Client: My target is an SCP domain-containing protein from Rozella allomycis: MYRCIFLLFSAFVFDYCSATMSSADANKLLALTNQHRASIGLNALQLDGKLTAAAEGHSIAQAQTKTMSHNGLDSRIANCGFPGIVWAENVGMSENKPINVAEMHKGWLNSPKHRANIEKAGLTHVGFGLAANGNFLYYTEFFGGVASGSKYSGTKPQGRPSNSQRSSSTGRRSLSDQLAINRFKR

The starting nanobody is: QVQLVESGGGLVQAGGSLRLSCAASGFDISKHNFAWYRQAPGKEREWVAAILDAGGITRYADSVKGRFTISRDNAKNTVYLQMNSLKPEDTAVYYCNVAIDRGPRRTTNYWGQGTQVTVSA

This is the structural model for those sequences.
Amino acid sequence: MYRCIFLLFSAFVFDYCSATMSSADANKLLALTNQHRASIGLNALQLDGKLTAAAEGHSIAQAQTKTMSHNGLDSRIANCGFPGIVWAENVGMSENKPINVAEMHKGWLNSPKHRANIEKAGLTHVGFGLAANGNFLYYTEFFGGVASGSKYSGTKPQGRPSNSQRSSSTGRRSLSDQLAINRFKR
Amino acid sequence: QVQLVESGGGLVQAGGSLRLSCAASGFDISKHNFAWYRQAPGKEREWVAAILDAGGITRYADSVKGRFTISRDNAKNTVYLQMNSLKPEDTAVYYCNVAIDRGPRRTTNYWGQGTQVTVSA
């Protein structure tokens, strides 16, 4: 059971539960992503703190509204501070399941549009986000690309303690087939 | 065949202005993201500015914010970098870059040959 936090917004109170992706889960998801990319001849990606902050914020927004979407993508790109011109985003949701980044990654790879984002050439960095509301988990992966040979070391995401307390439940799985970053694909 | 050709570089005194052009051929610029990079002697190439397809979003490195403006003219198939209040630290070869996404695993970065900008004290 994830803790519910009342988020005060001026004239409104929002009730949400959240879980931040642990550093262990983020590194596992990165390793799976890079294993797949290497298998098809693509460069490894690095975690980036700016992309991570944007992905975390988006997962929280999805948890608050209980809706998977790419809403606000223009603002994430504009405001996250990551340089470059290549972008992609995948979102996912699970219901009545513990946190499982390997399962989410497999689900993205089994979806042609999500797989295309993971396989996008020109990417160099990624950030991951996770938030919970009740029995729903909202995952975000937010990719960015900086041209090869350029000076950008980025900022590493600040690690978080594992928060692997899980609800014990049975239920339905769902994996969103959300189209990521269509406005930048041609 | 995709090509990018930069022009407009030259020698300018500190405080002066230059406008760089990146003429594109072989594709329609209106649907692609562009960046300017620069490389000073003995240094790694660094990002300067980007213009994104979506809504004409523009982004700048901190070192050039407020001084440089990236823009595009779709009718001329050309991207520009207006550089104002130039400093000796802006001396570099400037490169135009486009990423063209043709589908899964098919994003290609293209570069121009570069144009030299030299800012004298």
């Amino acid at each position: 059971m994830y803790r519910c936090i009342f988020l005060l917004f001026s004239a409104f109170v929002f009730d949400y539960c959240s879980a931040t992706m642990s550093s262990a889960d983020a590194n596992k998801l990165l390793a799976l992503t890079n294993q797949h990319r290497a298998s098809i001849g693509l460069n490894a990606l690095q975690l980036d703190g700016k992309l991570t902050a944007a992905a975390e914020g988006h997962s929280i927004a999805q948890a608050q509204t209980k809706t998977m979407s790419h809403n606000g993508l223009d603002s994430r790109i504009a405001n996250c501070g990551f340089p470059g011109i290549v972008w992609a985003e995948n979102v996912g949701m699970s219901e009545n399941k513990p946190i499982n980044v390997a399962e989410m990654h497999k689900g993205w790879l089994n979806s042609p549009k999500h797989r295309a984002n993971i396989e996008k050439a020109g990417l160099t960095h990624v950030g991951f986000g996770l938030a919970a509301n009740g029995n729903f988990l909202y995952y975000t992966e937010f990719f960015g690309g900086v041209a090869s040979g350029s000076k950008y070391s980025g900022t590493k995401p600040q690690g978080r303690p594992s928060n692997s307390q899980r609800s014990s439940s049975t239920g339905r799985r769902s994996l969103s087939d959300q189209l990521a970053i269509n406005r930048f694909k041609r | 065949q995709v090509q990018l050709v930069e022009s407009g570089g030259g020698l300018v005194q500190a405080g002066g202005s230059l406008r760089l052009s990146c003429a594109a051929s072989g594709f329609d610029i209106s649907k692609h993201n562009f960046a300017w990079y620069r490389q000073a002697p003995g240094k790694e190439r660094e990002w300067v500015a980007a213009i994104l397809d979506a809504g004409g979003i523009t982004r700048y490195a901190d070192s050039v914010k407020g001084r440089f403006t990236i823009s595009r003219d779709n009718a001329k198939n050309t991207v520009y970098l207006q550089m104002n209040s130039l400093k000796p630290e802006d001396t570099a070869v400037y490169y135009c870059n486009v990423a063209i996404d043709r589908g899964p695993r098919r994003t290609t970065n293209y570069w121009g040959q570069g144009t030299q900008v030299t800012v004298s004290a």

Where do they meet?

Consultant: The site spans target helix residues such as Asp74, Ala78 and Glu119, the stretch from Gly81 to Ile85, and a loop from Ala147 to Lys151. The binder's Asn33, Ala35, Leu52 and Ala99 gather around target Ile85, while its framework meets that loop. Numbering is sequential along each chain, with no antibody scheme. All structures and outcomes here are computed, without laboratory measurement.

Client: Each variant builds on the best design so far, the parent. What does Asn33Gly + Val98Lys + Pro104Ala do to the binder?

Consultant: Predicted affinity is lower, with no reliable pose. In the parent, Asn33 rests on target Ile85 and hydrogen-bonds to its backbone, Val98 grazes it, and Pro104 touches target Ala116. Glycine removes a contacting side chain, lysine adds charge near a hydrophobic one, and alanine may loosen CDR3. Any could be responsible.

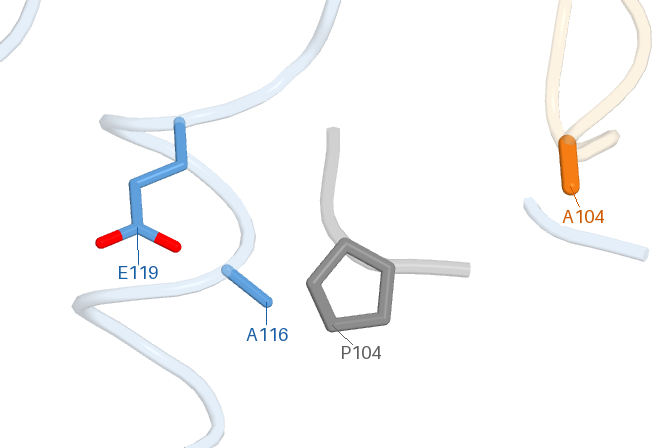
Pro104Ala, overlaid on the parent's pose near target Ala116 and Glu119, with the old side chain gray, the new orange and target residues blue. Throughout, dashed lines are the polar contacts of just the one model drawn; the text follows the consensus of the predictions, so the two can differ.

Client: What about Phe34Val?

Consultant: The modelled interaction gets weaker, and the pose becomes uncertain. Phe34 in CDR1 only brushes target Ile85. This position usually points into a nanobody's core, so shrinking it may unsettle the loop.

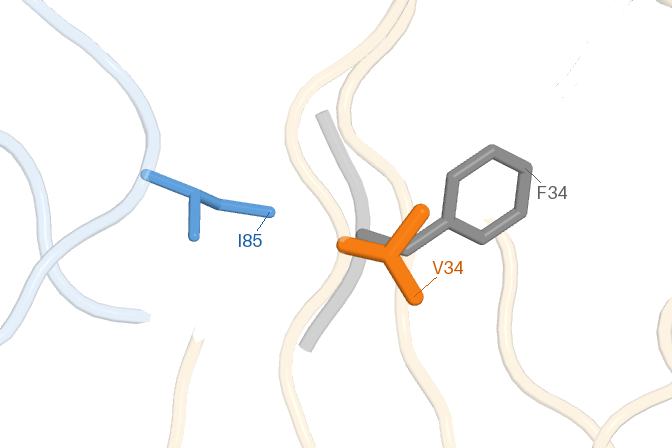
Phe34Val beside target Ile85.

Client: And Ala99Ile, in CDR3?

Consultant: It is predicted to bind more weakly, without a dependable pose. Ala99 already lies against target Ile85, and a larger, branched side chain probably lacks room.

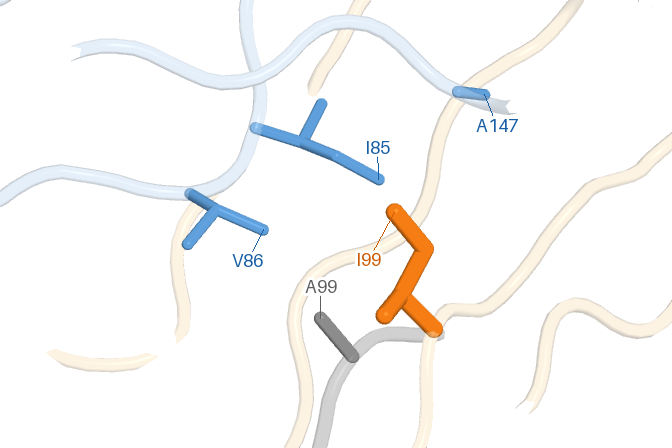
Ala99Ile with target Ile85, Val86 and Ala147.

Client: How does Arg102Asn fare?

Consultant: Predicted affinity is essentially unchanged. Neither side chain at this CDR3 position holds a lasting target contact, so the charge seems to matter little. The parent stays.

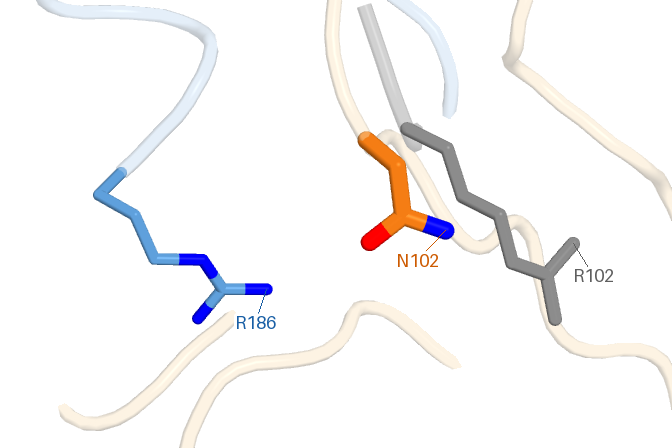
Arg102Asn near target Arg186.

Client: What happens with His32Tyr?

Consultant: The modelled interaction stays about level, so the change is not kept. Neither ring at this CDR1 position engages the target steadily, although the pose shifts and binder Pro104 leaves target Ala116.

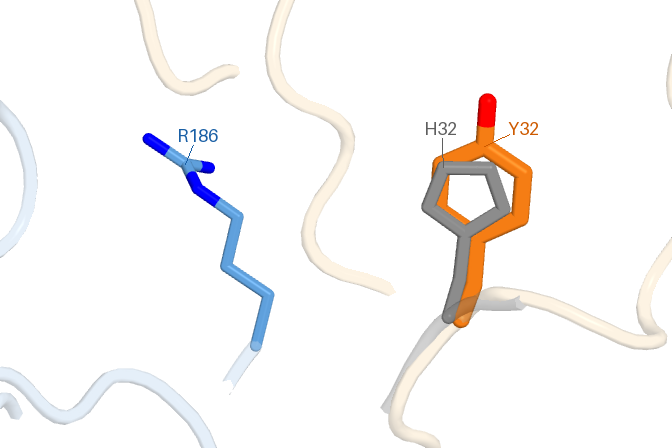
His32Tyr near target Arg186.

Client: And Arg59His, in CDR2?

Consultant: Predicted affinity is much higher, and this becomes the parent. Arginine lay against target Gly81 and hydrogen-bonded to the backbone of Phe82. Histidine instead nestles against target Ile77, Ala78 and Pro83 and bonds to the backbone of Gly84. A compact ring with polar nitrogens seems to suit this mostly nonpolar patch with exposed backbone. The gain comes even though binder Tyr37 loses its hydrogen bond to target Ala147 and binder Ile57 leaves Ala78.

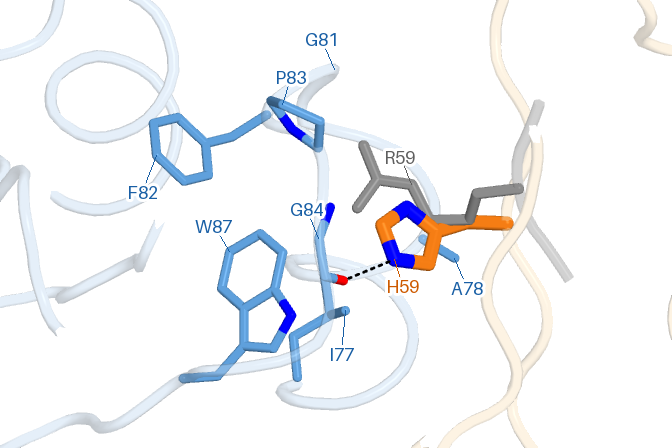
Arg59His among target Ile77, Ala78, Gly81, Phe82, Pro83, Gly84 and Trp87.

Client: With His59 in place, what does Ala54Glu do?

Consultant: The modelled interaction gets weaker, so it is set aside. Neither residue at this CDR2 position keeps a target contact, which leaves the drop unexplained.

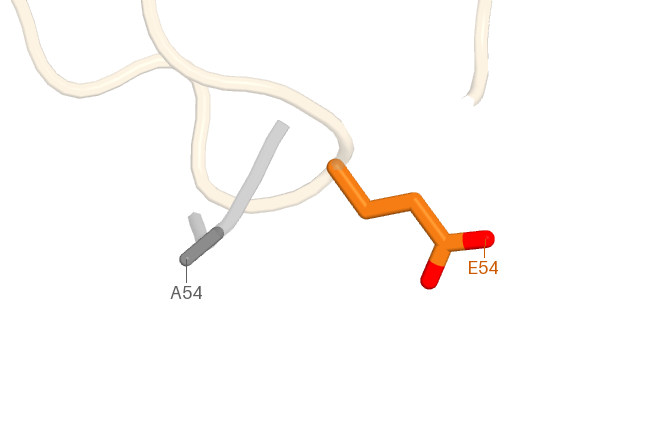
Ala54Glu, with the parent overlaid on the new pose and no target residue close enough to draw.

Client: What about Asn33Lys + Leu52Ile + Val98Met?

Consultant: That variant is predicted to bind far more weakly, and no trustworthy pose emerges. All three positions border target Ile85: Asn33 bonds to its backbone, Val98 skims it, and Leu52 sits against it as well as Ile77 and Trp87. Longer or differently branched side chains may crowd this cluster, but their effects cannot be separated.

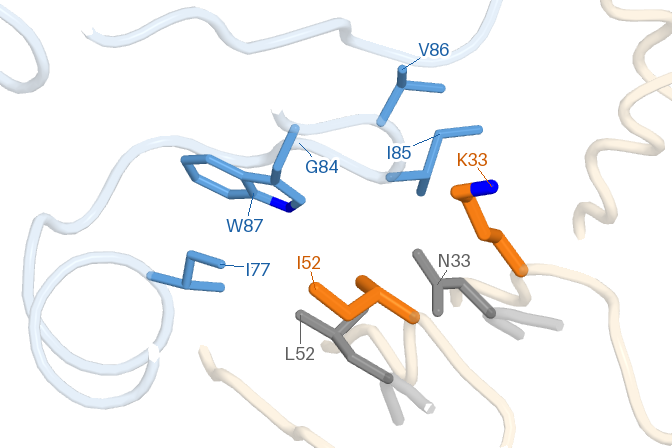
Leu52Ile and Asn33Lys with target Ile77, Gly84, Ile85, Val86 and Trp87.

Client: And Asn109Glu, in CDR3?

Consultant: Predicted affinity is higher, and Glu109 joins His59 in the parent. Asparagine had no stable partner. Glutamate reaches target Ala147 and hydrogen-bonds to both the backbone and side chain of Ser148. Its extra length probably brings a good acceptor within range of those donors.

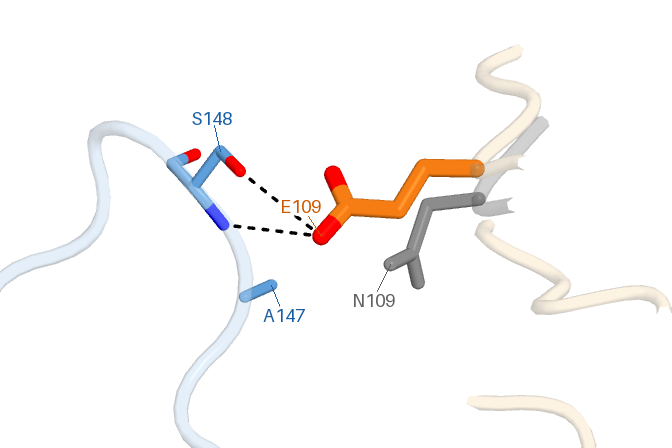
Asn109Glu beside target Ala147 and Ser148.

Client: What comes of Ala54Glu + Ile57Val + Asp101Tyr?

Consultant: This variant is predicted to bind more tightly, and all three changes carry forward. Glu54 now forms a salt bridge with target Arg183, and Val57 keeps isoleucine's contact with target Asp74. Asp101, which began with a salt bridge to target Lys120, has no steady partner in the parent. Tyrosine lies against target Lys120 and Lys185, whose long carbon chains can suit a ring. Meanwhile, binder Leu52 loses its contact with Trp87, and binder Arg105 its salt bridge to Glu119.

No single change earns the credit. Ala54Glu alone lowered predicted affinity in an earlier parent, so its value may depend on context.

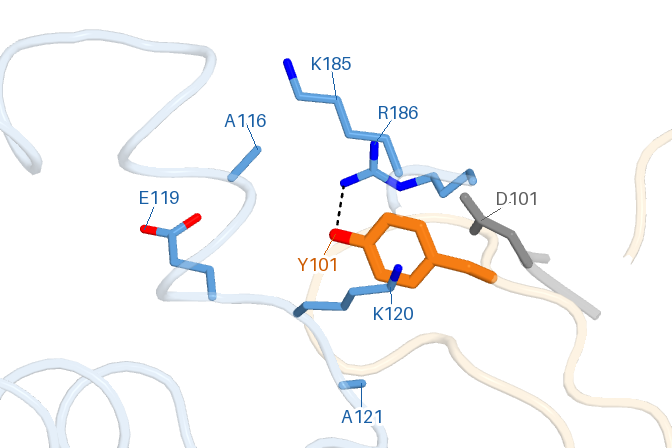
Asp101Tyr with target Ala116, Glu119, Lys120, Ala121, Lys185 and Arg186.

Client: How about Ala50Glu + Thr107Ser + Glu109Ile?

Consultant: The modelled interaction gets much weaker, with no settled pose. Ala50 lightly touches target Gly84 and Ile85, where glutamate might bury a charge. Thr107 contacts target Ala121 and bonds to its backbone, and serine keeps the hydroxyl but drops the methyl. Isoleucine cannot make Glu109's side-chain hydrogen bonds to target Ser148. The blame could be shared.

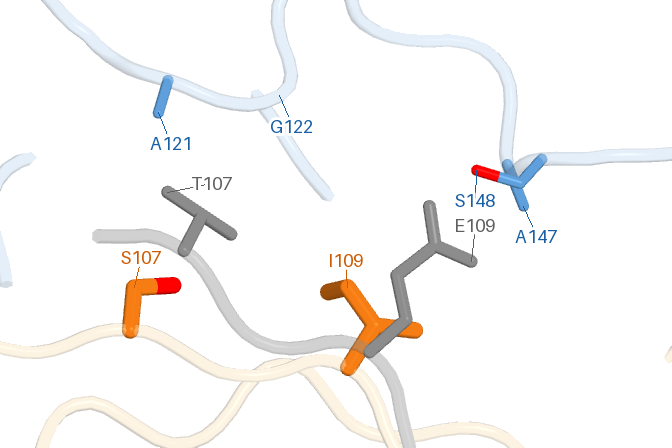
Glu109Ile and Thr107Ser, overlaid on the parent's pose, with target Ala121, Gly122, Ala147 and Ser148.

Client: And Glu109Val by itself?

Consultant: Predicted affinity is far lower, and the pose is unreliable. Valine lacks the reach and polarity that glutamate offers target Ser148. Earlier parents managed with an asparagine that made no steady contact, so a branched hydrophobic residue may also be a poor fit in itself.

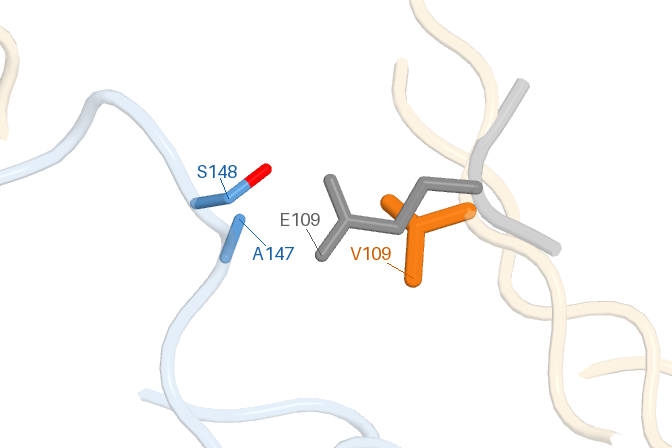
Glu109Val beside target Ala147 and Ser148.

Client: What does Thr107Arg do?

Consultant: It is predicted to bind much more weakly, with no convincing placement. Threonine fits closely against target Ala121 and its backbone. A long, charged arginine probably cannot reproduce that short-range contact.

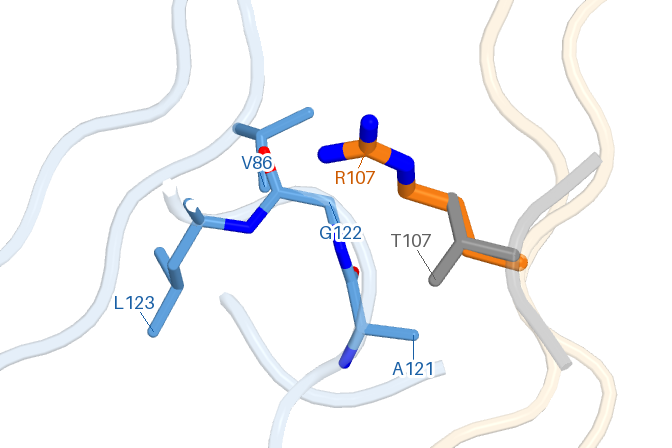
Thr107Arg, overlaid on the parent's pose, with target Val86, Ala121, Gly122 and Leu123.

Client: And Leu52Ser, in CDR2?

Consultant: The modelled interaction gets weaker. Leucine rests on target Ile77, whereas serine touches target Phe184, as binder Asn33 now does too. Binder Pro104 and Arg105 regain contacts with Ala116 and Glu119, while Glu109 loses its packing against Ser148. The new contacts apparently fail to make up for the lost hydrophobic fit.

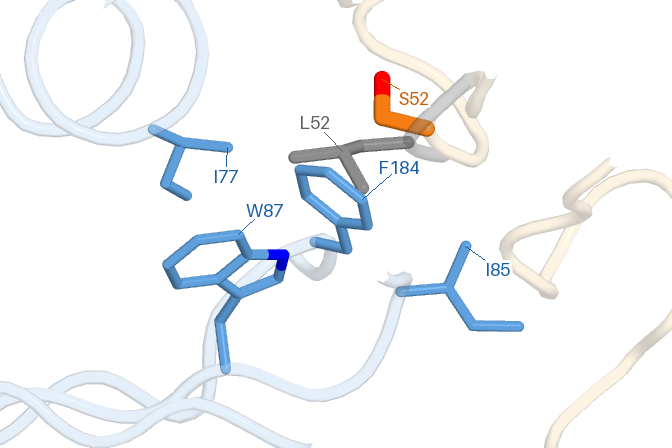
Leu52Ser with target Ile77, Ile85, Trp87 and Phe184.

Client: What about Phe34Asp + Ala50Gly + Arg105Phe?

Consultant: Predicted affinity is much lower, and no pose is credible. Phe34 and Ala50 only skim the target around Ile85, but aspartate may put a charge in the binder's core and glycine may loosen its strand. Arg105 lies along target Ile40 and Leu42 and hydrogen-bonds to the Ile40 backbone, a bond phenylalanine's ring cannot make. Which matters most is unresolved.

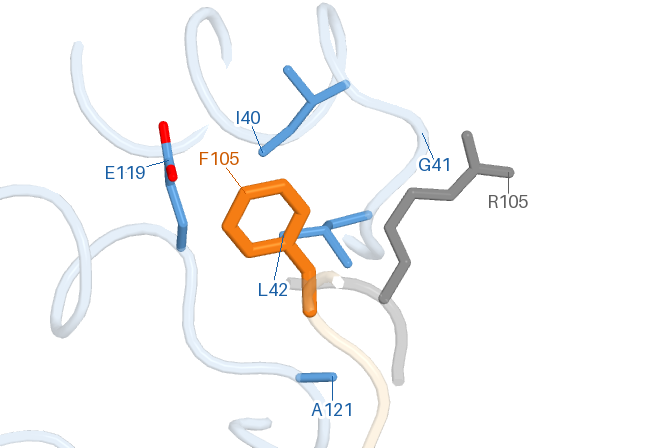
Arg105Phe with target Ile40, Gly41, Leu42, Glu119 and Ala121.

Client: And Tyr101Ile?

Consultant: The variant is predicted to bind more weakly. Tyrosine lies against target Lys120 and Lys185, while isoleucine only grazes Lys120 and Arg186. Binder Leu52 recovers its contact with Trp87, but that seems not to replace the ring's broad surface.

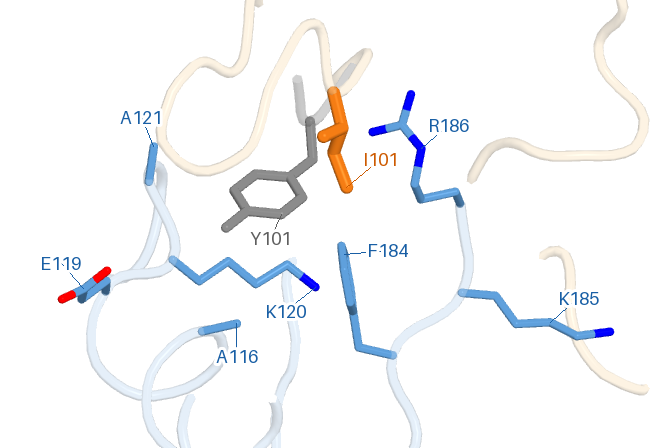
Tyr101Ile with target Ala116, Glu119, Lys120, Ala121, Phe184, Lys185 and Arg186.

Client: Which design comes out best overall?

Consultant: The one carrying Ala54Glu + Ile57Val + Arg59His + Asp101Tyr + Asn109Glu. Its predicted affinity is far higher than the starting design's, and its interface is modelled with confidence. The sequence is: QVQLVESGGGLVQAGGSLRLSCAASGFDISKHNFAWYRQAPGKEREWVAAILDEGGVTHYADSVKGRFTISRDNAKNTVYLQMNSLKPEDTAVYYCNVAIYRGPRRTTEYWGQGTQVTVSA

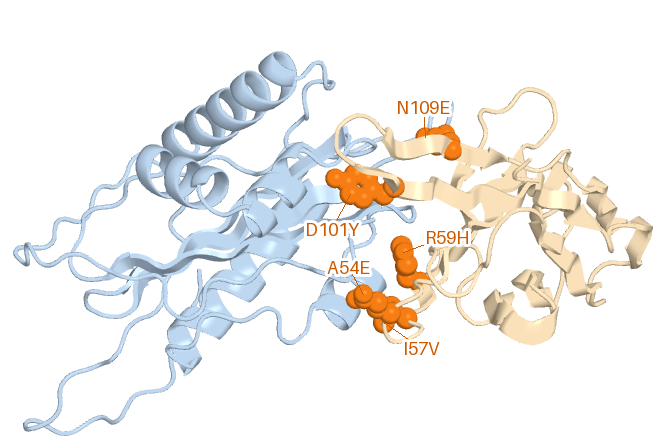
The final complex, with the target pale blue, the binder pale orange and the side chains that differ from the start as orange spheres.

Client: So what does this target want from a binder?

Consultant: The predictions favor histidine at binder position 59, set against target Ile77, Ala78, Pro83 and Trp87 and bonded to the Gly84 backbone. They also favor glutamate at 109 to hydrogen-bond with target Ser148, tyrosine over isoleucine at 101 against target Lys120 and Lys185, and leucine over serine at 52 against target Ile77. Small side chains suit the close contacts, with Ala99 on target Ile85 and Thr107 on target Ala121.

The binder's Asn33 and Arg105 bond to target backbone, and its framework holds the loop from Ala147 to Lys151, though none of these is tested alone. Glu54 and Val57 have support only alongside Tyr101, while positions 32 and 102 tolerate the changes tried. The predictions argue against bulk at 99 or 107, branched hydrophobic residues at 109, and shrinking Phe34.